# An antibody Fv against a bacterial SACSIN-like protein

## The starting design and how it sits

The starting design is an antibody Fv with a heavy chain (HC) and a light chain (LC). Its target is a putative conserved bacterial protein resembling the C-terminal domain of the eukaryotic chaperone SACSIN.

Target sequence: MLDTAIYHCQQAAEKAVKGYLVFCDQEFERTHDIELLVQTAARYAQGFLNWIDVGIKLTPYARIYRYPGYAGEPDSEQVAWALSAAEGLYRFVVSLLPPEIGTE

Starting design: VH: EVQLVQSGAEVKKPGESLKISCKGSGYSFTDSWIGWVRQMPGKGLEWMGVINVEYSETRYSPSFQGQVTISADKSISTAYLQWSSLKASDTAMYYCARADRSKKSEEEGAFGAVWGKGTTVTVSS VL: QSVLTQPPSASGTPGQRVTISCSGSSSKKRLKLVYWYQQLPGTAPKLFIYRNNKRPSGVPDRFSGSKSGTSASLAISGLRSEDEADYYCAALGPPPDGYVFGTGTKVTVL

In silico complex, binder last:
Amino acid sequence: MLDTAIYHCQQAAEKAVKGYLVFCDQEFERTHDIELLVQTAARYAQGFLNWIDVGIKLTPYARIYRYPGYAGEPDSEQVAWALSAAEGLYRFVVSLLPPEIGTE
Amino acid sequence: EVQLVQSGAEVKKPGESLKISCKGSGYSFTDSWIGWVRQMPGKGLEWMGVINVEYSETRYSPSFQGQVTISADKSISTAYLQWSSLKASDTAMYYCARADRSKKSEEEGAFGAVWGKGTTVTVSS
Amino acid sequence: QSVLTQPPSASGTPGQRVTISCSGSSSKKRLKLVYWYQQLPGTAPKLFIYRNNKRPSGVPDRFSGSKSGTSASLAISGLRSEDEADYYCAALGPPPDGYVFGTGTKVTVL
């Protein structure tokens, strides 16, 4: 359960930044590398520079907990951090978009 | 209710600095985009730029990038438009306008749901 | 370049329908959402249409907006003397284009 939750935090953050890049009409690589995506987004909004560390820390969760037996379980503090970080980045991205633009 | 109260008219000379203000009433100021719009005498509306107050994130029209500074002070619910060196061509009416970012209302979320009454800036020798 | 072109003027008699076009010049960096503002002489603009076709509270339903491809339109049905004003379209496009106003249309009621 904790491994599933932390994986979804990475996915949510990745999708949020990709959604912003789509809004910018910016092509980007097919990647789970949130640091790279955030660096690309920083070209359009300098505030993304504050999220590089979050991107570095969330990126491994796309892979580490995806397969059973690959690594130990994340602890609850790690999951709480990932949830808060993903939510923070999501809220930042949404704050840069027109309120009327919904993302499904 | 949200109102935007702009600072009074300014008469300046070329080369002088100027900082005009747009004060919001209410605690929703941090949930705002505050934008600045220029209207030269007898001309249309020109978007100059916007600040996302919560994050202090600014965006400028390419025509105004490097020409003005947009900022905000959350503690007094005030946004600013600033020139370091005015030109005669800066003579215009300057409006501030708001979009609500709280997502409580789509209508209030539209840019220009609320406007200030404008600040006249006259720059002449 | 990011420019929204409007006719400089439009006119009608009371009761007629007046339509104002709003056209972008760039087909790739297109406007995501269209807004319309009314500006009465000597006053700040007022929001009349947001999100392409929605009206704020207090705007009469005889004002309608539409968007098709790279252009948008404001229609005023049942034209009244109080509708005499300048009308601006606008859009918030993607960075770096940002928000763009149209060139403006003076509506005259004959």

Residues are numbered sequentially along each chain, not by an antibody convention. All structures and binding effects here are model predictions, so experiments might show something different.

The Fv sits over the end of the target's last helix and the loop that follows. HC Trp33, Asn52 and Arg101 hydrogen-bond to the target backbone around Ser95, while HC Glu54 pairs with target Arg91 and HC Tyr55 lies against the helix. LC Leu33, Tyr35 and Arg51 gather around target Glu100. LC Lys32, Pro94 and Pro95 cover a neighbouring patch formed by target Phe23, Cys24, Asp25 and Tyr44.

## CDR-L1 and its surroundings

The first mutant has serine in place of HC Asp100 and phenylalanine in place of LC Leu33. The aspartate only grazes target Pro99, and the leucine rests against target Glu100 and Ile101. This mutant is predicted to bind much more weakly than the starting design, which remains the running best. It has no reliable modelled position on the target, and this comparison cannot separate the two mutations.

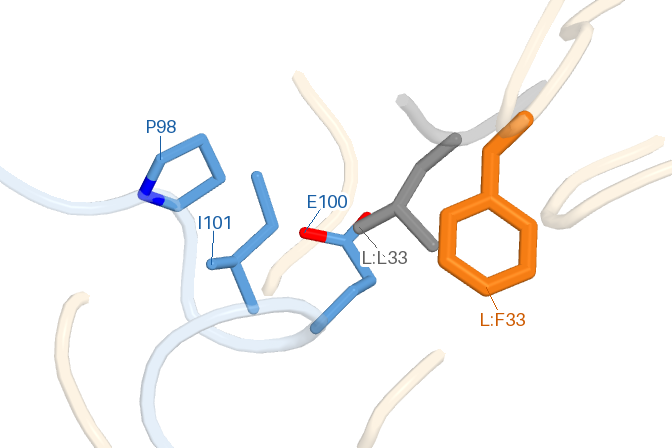
Phenylalanine in place of LC Leu33 near target Pro98, Glu100 and Ile101, with the old side chain gray, the new one orange and target residues blue. Dashes in these pictures mark polar contacts in a single prediction; only those that persist from model to model count as bonds in the text.

Phenylalanine in place of LC Leu33 next appears alone, again replacing the side chain beside target Glu100 and Ile101. Predicted binding is about the same, and the mutation is not kept. The ring contacts Glu100 but not Ile101, HC Asn52 gains packing against target Ser95, and LC Lys32 loses its salt bridge to target Asp25. Since phenylalanine is tolerated, the earlier loss probably stems from the serine at HC 100, alone or in combination.

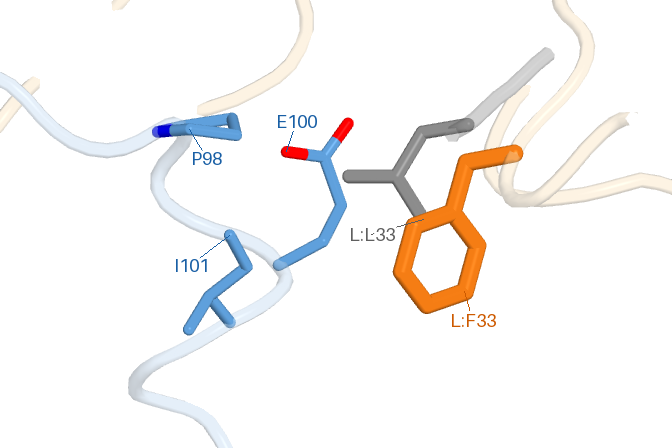
Phenylalanine in place of LC Leu33, with target Pro98, Glu100 and Ile101.

Valine in place of LC Lys32 removes a side chain that lies against target Phe23 and pairs with target Asp25. The mutant is predicted to bind far more weakly, and no dependable complex emerges. The previous mutant loses the same salt bridge at no evident cost, so charge pairing is unlikely to be the whole explanation. Short, branched valine may also fail to reach Phe23, or may alter the loop's shape.

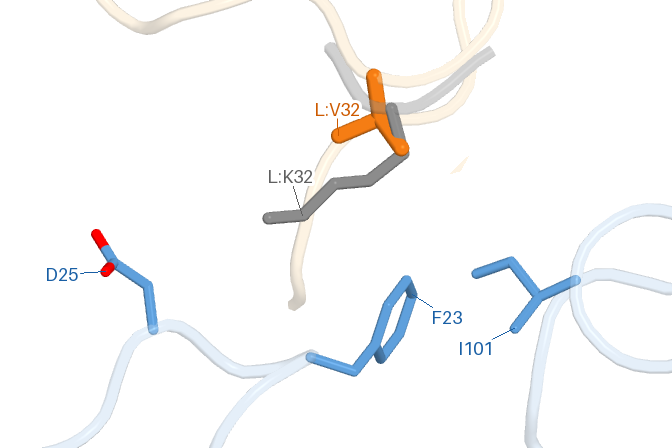
Valine in place of LC Lys32, with target Phe23, Asp25 and Ile101.

Isoleucine in place of LC Leu33 changes the branching of the residue that meets target Glu100 and Ile101. This mutant is predicted to bind about as tightly as the running best and does not replace it. Isoleucine keeps both contacts and adds target Pro98, suggesting that the site accepts several hydrophobic shapes without rewarding the extra contact.

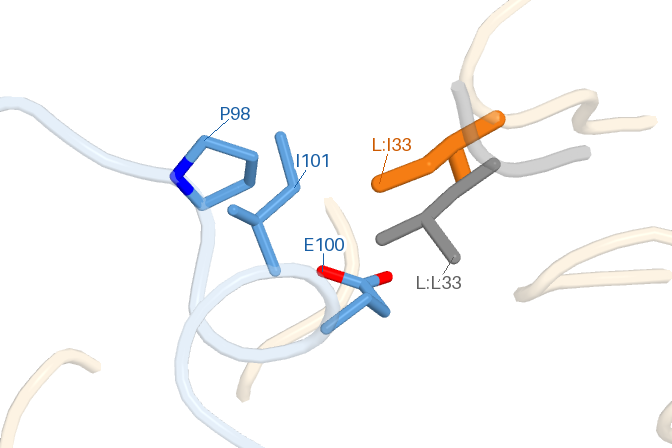
Isoleucine in place of LC Leu33, with target Pro98, Glu100 and Ile101.

Lysine in place of LC Leu33 puts a positive charge where leucine touches target Glu100 and Ile101. The Fv is now predicted to bind much more weakly, and its placement is uncertain. Although a nearby glutamate might seem to invite lysine, the tolerated residues here are all nonpolar. The position probably serves for packing, where a charged group would pay to shed its water.

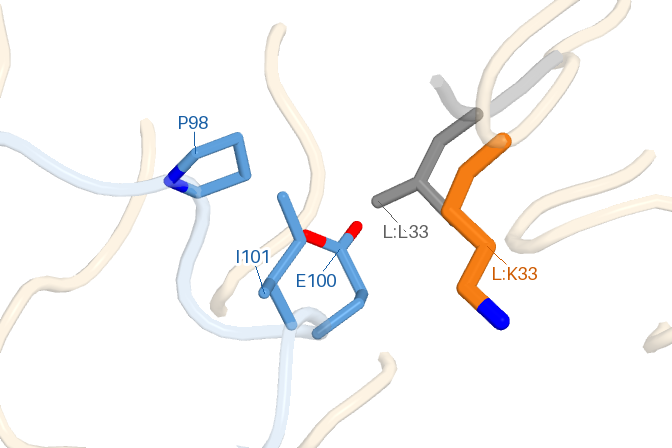
Lysine in place of LC Leu33, laid onto the earlier design's pose, with target Pro98, Glu100 and Ile101.

## The helix end and the flanking patches

One mutant combines threonine in place of HC Tyr55 with leucine in place of LC Tyr35. The HC tyrosine lies on target Phe92 and Ser95, while the LC tyrosine both contacts and hydrogen-bonds to target Glu100. With both changed, the design is predicted to bind far more weakly and cannot be placed with confidence. Losing an aromatic surface at one site or a hydrogen-bonding hydroxyl at the other could each matter, but neither effect is isolated.

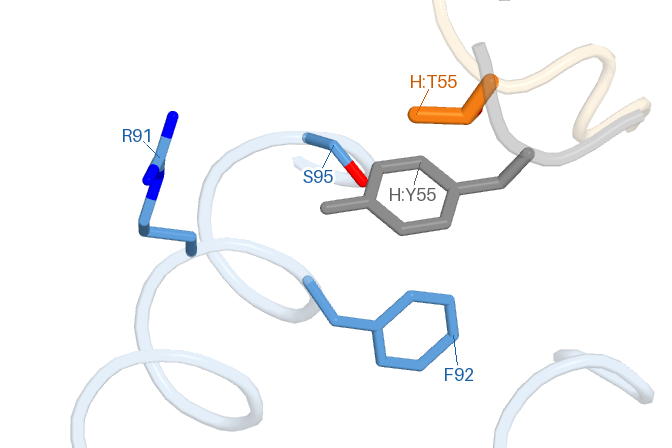
Threonine in place of HC Tyr55, with target Arg91, Phe92 and Ser95.

Methionine in place of HC Arg101 replaces a residue that hydrogen-bonds to the backbone of target Val94, Ser95 and Leu97 and leans on Ser95 and Pro99. The mutant is predicted to bind much more weakly. Its contacts are unresolved, but the chemistry suggests a reason. The C-terminal end of a helix exposes carbonyl oxygens that arginine can cap, whereas methionine's side chain has no donor to offer them.

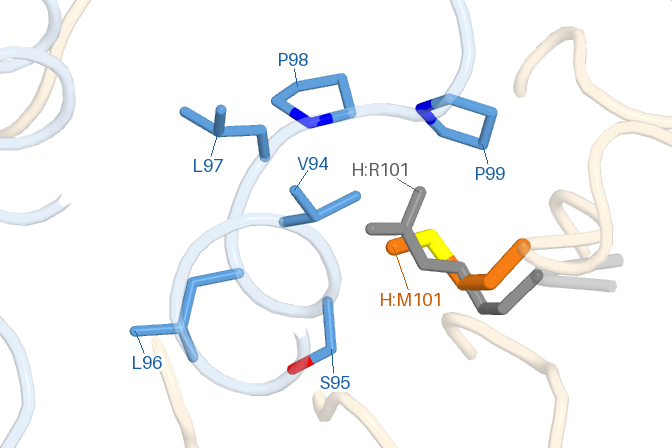
Methionine in place of HC Arg101, with target residues Val94 through Pro99.

Glutamate in place of HC Asn52 alters a residue that hydrogen-bonds to both the side chain and backbone of target Ser95. This version is predicted to bind more weakly, with no trustworthy bound arrangement. A negative charge is probably ill suited to a site bordered by backbone carbonyls and the nonpolar target Leu96.

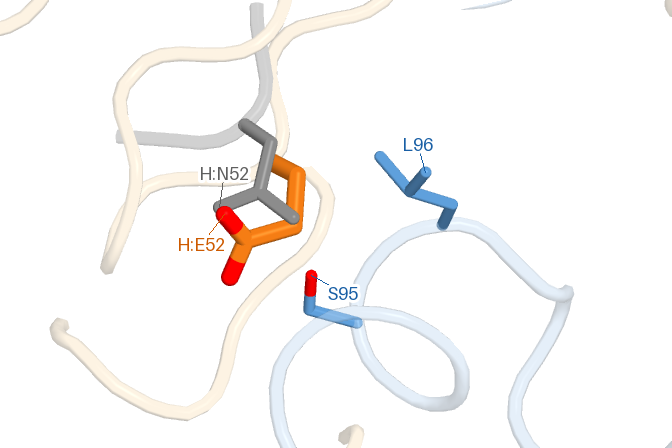
Glutamate in place of HC Asn52, with target Ser95 and Leu96.

In CDR-L3, isoleucine in place of LC Pro94 changes the residue resting on target Cys24 and Asp25. The resulting Fv is predicted to bind more weakly, and its new contacts cannot be assigned. Proline restricts the backbone, so it may hold this loop in a shape that another nonpolar residue does not maintain.

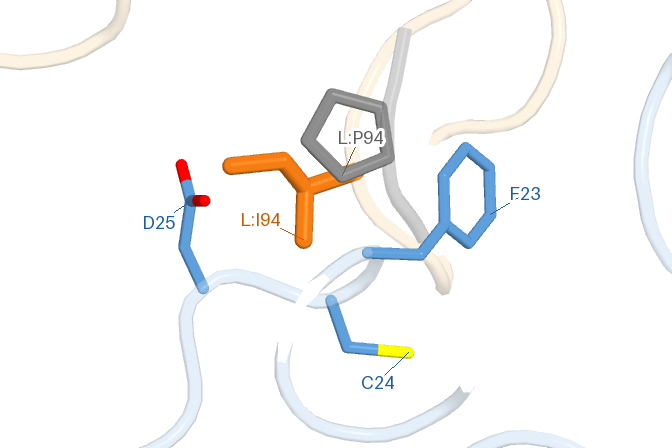
Isoleucine in place of LC Pro94, with target Phe23, Cys24 and Asp25.

Lysine in place of HC Ala110 lengthens a CDR-H3 side chain that only brushes target Glu100. The mutant is predicted to bind far more weakly and finds no well-defined position. So slight an original contact does not explain the loss, though there may be too little room for a long, charged residue.

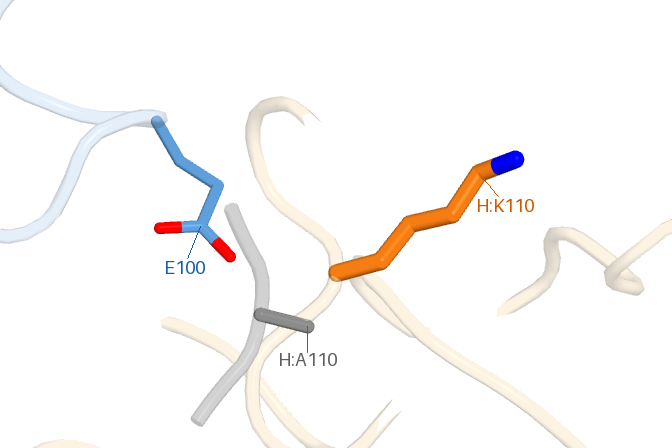
Lysine in place of HC Ala110, with target Glu100.

Lysine in place of LC Leu33 returns alongside serine in place of LC Gly93. The leucine contacts target Glu100 and Ile101, and the glycine lies just within reach of target Phe23. This combination is predicted to bind much more weakly, so the starting design is still the running best. The complex is again uncertain. Lysine alone produces a large loss, and serine evidently does not rescue it.

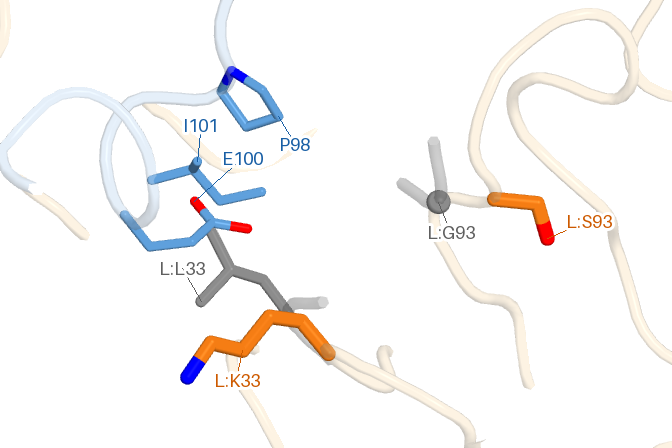
Lysine in place of LC Leu33 and serine in place of LC Gly93, with target Pro98, Glu100 and Ile101.

## CDR-H2 and the margins of the interface

Methionine in place of HC Asn52 exchanges the hydrogen-bonding partner of target Ser95 for a flexible, nonpolar residue. The mutant is predicted to bind more tightly and becomes the running best. HC Met52 settles against target Leu96, while the asparagine's hydrogen bonds disappear, as does the bond from HC Arg101 to the Ser95 backbone. Taken with the glutamate result, this suggests that the site favors hydrophobic packing over polar bonding and disfavors negative charge.

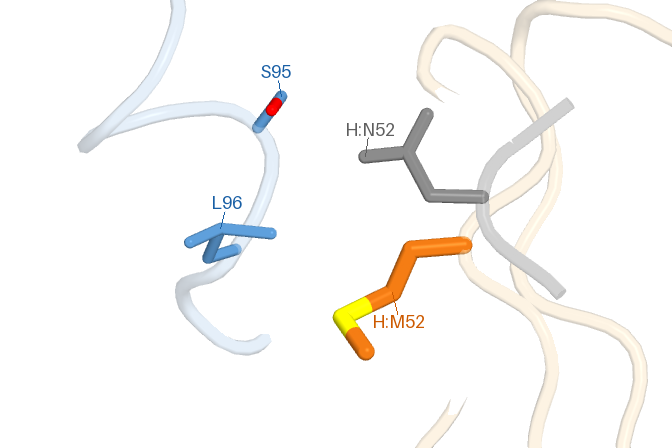
Methionine in place of HC Asn52, with target Ser95 and Leu96.

On that background come leucine in place of HC Val53 and leucine in place of LC Gly93. Neither old residue touches the target consistently in the running best. The double mutant is predicted to bind more tightly, and both mutations are carried forward. Neither leucine makes a lasting target contact, although HC Glu54 now rests against target Ser95. Better support for the loops is a possible cause, but the gain cannot be assigned to either mutation.

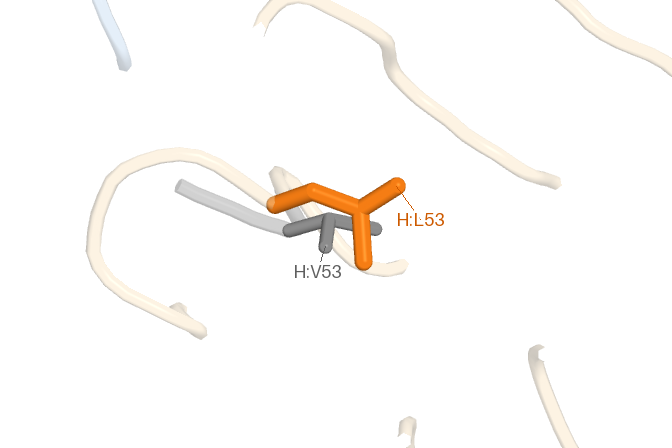
Leucine in place of HC Val53, with no target residue close enough to be drawn.

Isoleucine in place of LC Leu31 changes another residue without persistent target contact. This Fv is predicted to bind more tightly and takes over as the running best. Isoleucine also lacks a regular partner on the target, and the salt bridge between HC Glu54 and target Arg91 is lost. The contacts do not explain the gain, which may reflect an adjustment within CDR-L1.

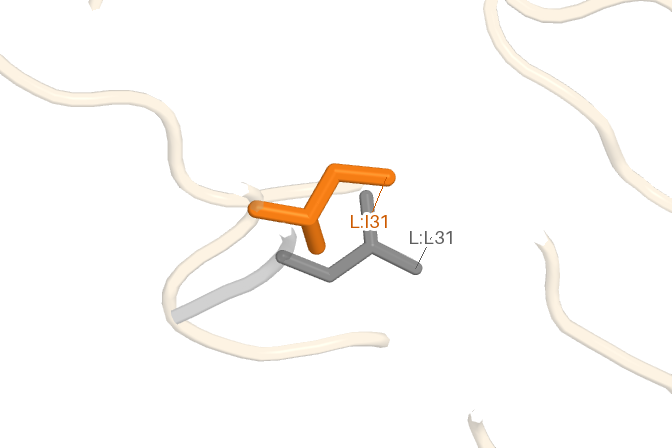
Isoleucine in place of LC Leu31, with no target residue near enough to appear.

## CDR-H3 and the target's C-terminal loop

Proline in place of HC Arg101 removes a side chain that now hydrogen-bonds to the backbone of target Val94 and Leu97 and lies against Val94 and Pro99. Relative to the running best, the mutant is predicted to bind far more weakly. Proline only skims Pro99. HC Gly109 loses its backbone bond to target Glu100 and LC Pro96 leaves target Tyr44, although LC Leu92 gains contact with target Ile101. The likely cause is loss of the helix cap, perhaps compounded by a distorted loop.

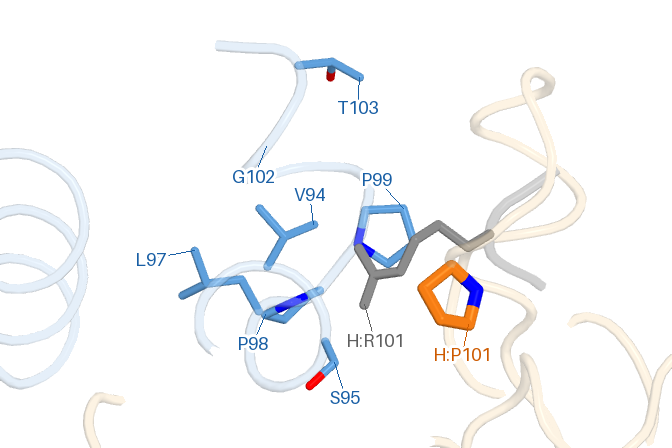
Proline in place of HC Arg101, with target residues including Val94, Ser95, Leu97 and Pro99.

Another mutant pairs phenylalanine in place of HC Gly109 with lysine in place of HC Ala110. The glycine shares a backbone-to-backbone hydrogen bond with target Glu100, which the alanine scarcely reaches. The design is predicted to bind much more weakly. Phenylalanine lies on target Pro98 and Pro99 without that bond, and lysine finds no stable target partner. LC Leu33 gains contact with Pro98, but HC Trp33 and Ala99 lose Pro99, and LC Lys32 loses its bond to the backbone of target Phe23. Crowding is plausible, but because this lysine is harmful alone in the starting design, phenylalanine's own effect is unclear.

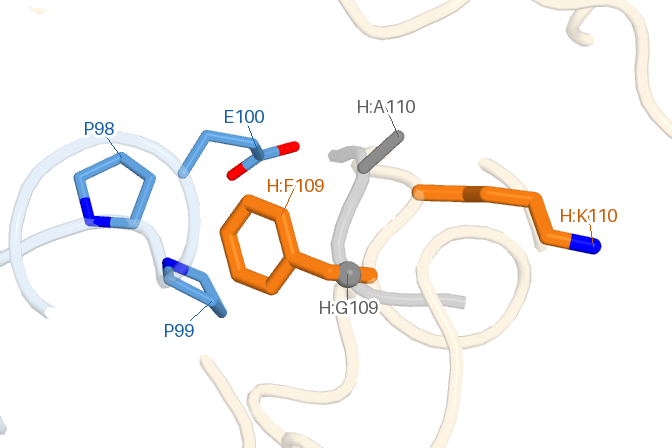
Phenylalanine in place of HC Gly109 and lysine in place of HC Ala110, with target Pro98, Pro99 and Glu100.

Leucine in place of HC Arg101 puts a branched hydrocarbon where arginine bonds to target Val94 and Leu97 and touches Pro99. The mutant is predicted to bind far more weakly, leaving the running best unchanged. Leucine keeps the Pro99 contact but makes neither hydrogen bond. HC Trp33 and Ala99 lose Pro99, and HC Glu54 trades its packing on target Ser95 for the salt bridge to target Arg91. Methionine, proline and leucine all lack side-chain donors, which points to backbone capping as arginine's main contribution.

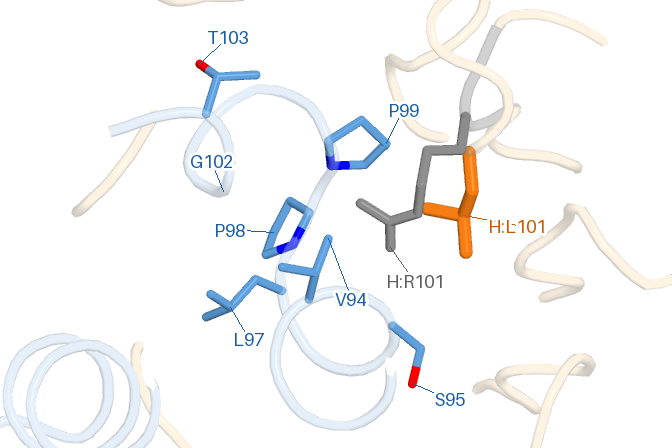
Leucine in place of HC Arg101, with target residues including Val94, Leu97, Pro98 and Pro99.

## The whole interface

The overall best design has methionine in place of HC Asn52, leucine in place of HC Val53, isoleucine in place of LC Leu31 and leucine in place of LC Gly93. It is predicted to bind much more tightly than the starting design, with moderate confidence in the modelled interface.

Final design: VH: EVQLVQSGAEVKKPGESLKISCKGSGYSFTDSWIGWVRQMPGKGLEWMGVIMLEYSETRYSPSFQGQVTISADKSISTAYLQWSSLKASDTAMYYCARADRSKKSEEEGAFGAVWGKGTTVTVSS VL: QSVLTQPPSASGTPGQRVTISCSGSSSKKRIKLVYWYQQLPGTAPKLFIYRNNKRPSGVPDRFSGSKSGTSASLAISGLRSEDEADYYCAALLPPPDGYVFGTGTKVTVL

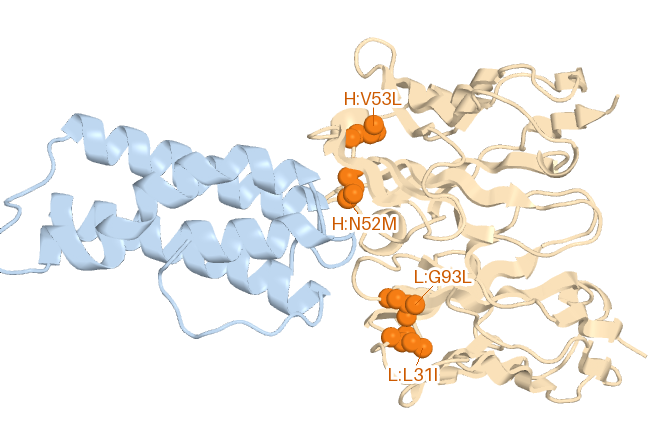
The whole final complex, with the target pale blue, the binder pale orange and side chains that differ from the start as orange spheres.

The predictions favor a binder that caps the end of the target's last helix and covers the nonpolar surface beside it. That means arginine at HC 101 for the backbone of target Val94 and Leu97, and methionine at HC 52 for target Leu96. HC Trp33 spans target Ser95 to Pro99, though no mutant tests it. On the light chain, the predictions favor a hydrophobic residue at LC 33, and Lys32 and Pro94 against the target's Phe23 to Asp25 patch.

Small residues appear to suit HC 109 and 110 beside target Glu100, with firmer evidence for HC 110. HC Asp100, HC Tyr55 and LC Tyr35 seem worth retaining, although each is changed only in a double mutant. Away from direct contact, the predictions favor isoleucine at LC 31 and the pair of leucines at HC 53 and LC 93. They argue against a nonpolar residue at HC 101, glutamate at HC 52, and lysine at LC 33 or HC 110, however inviting the charge of target Glu100 may look.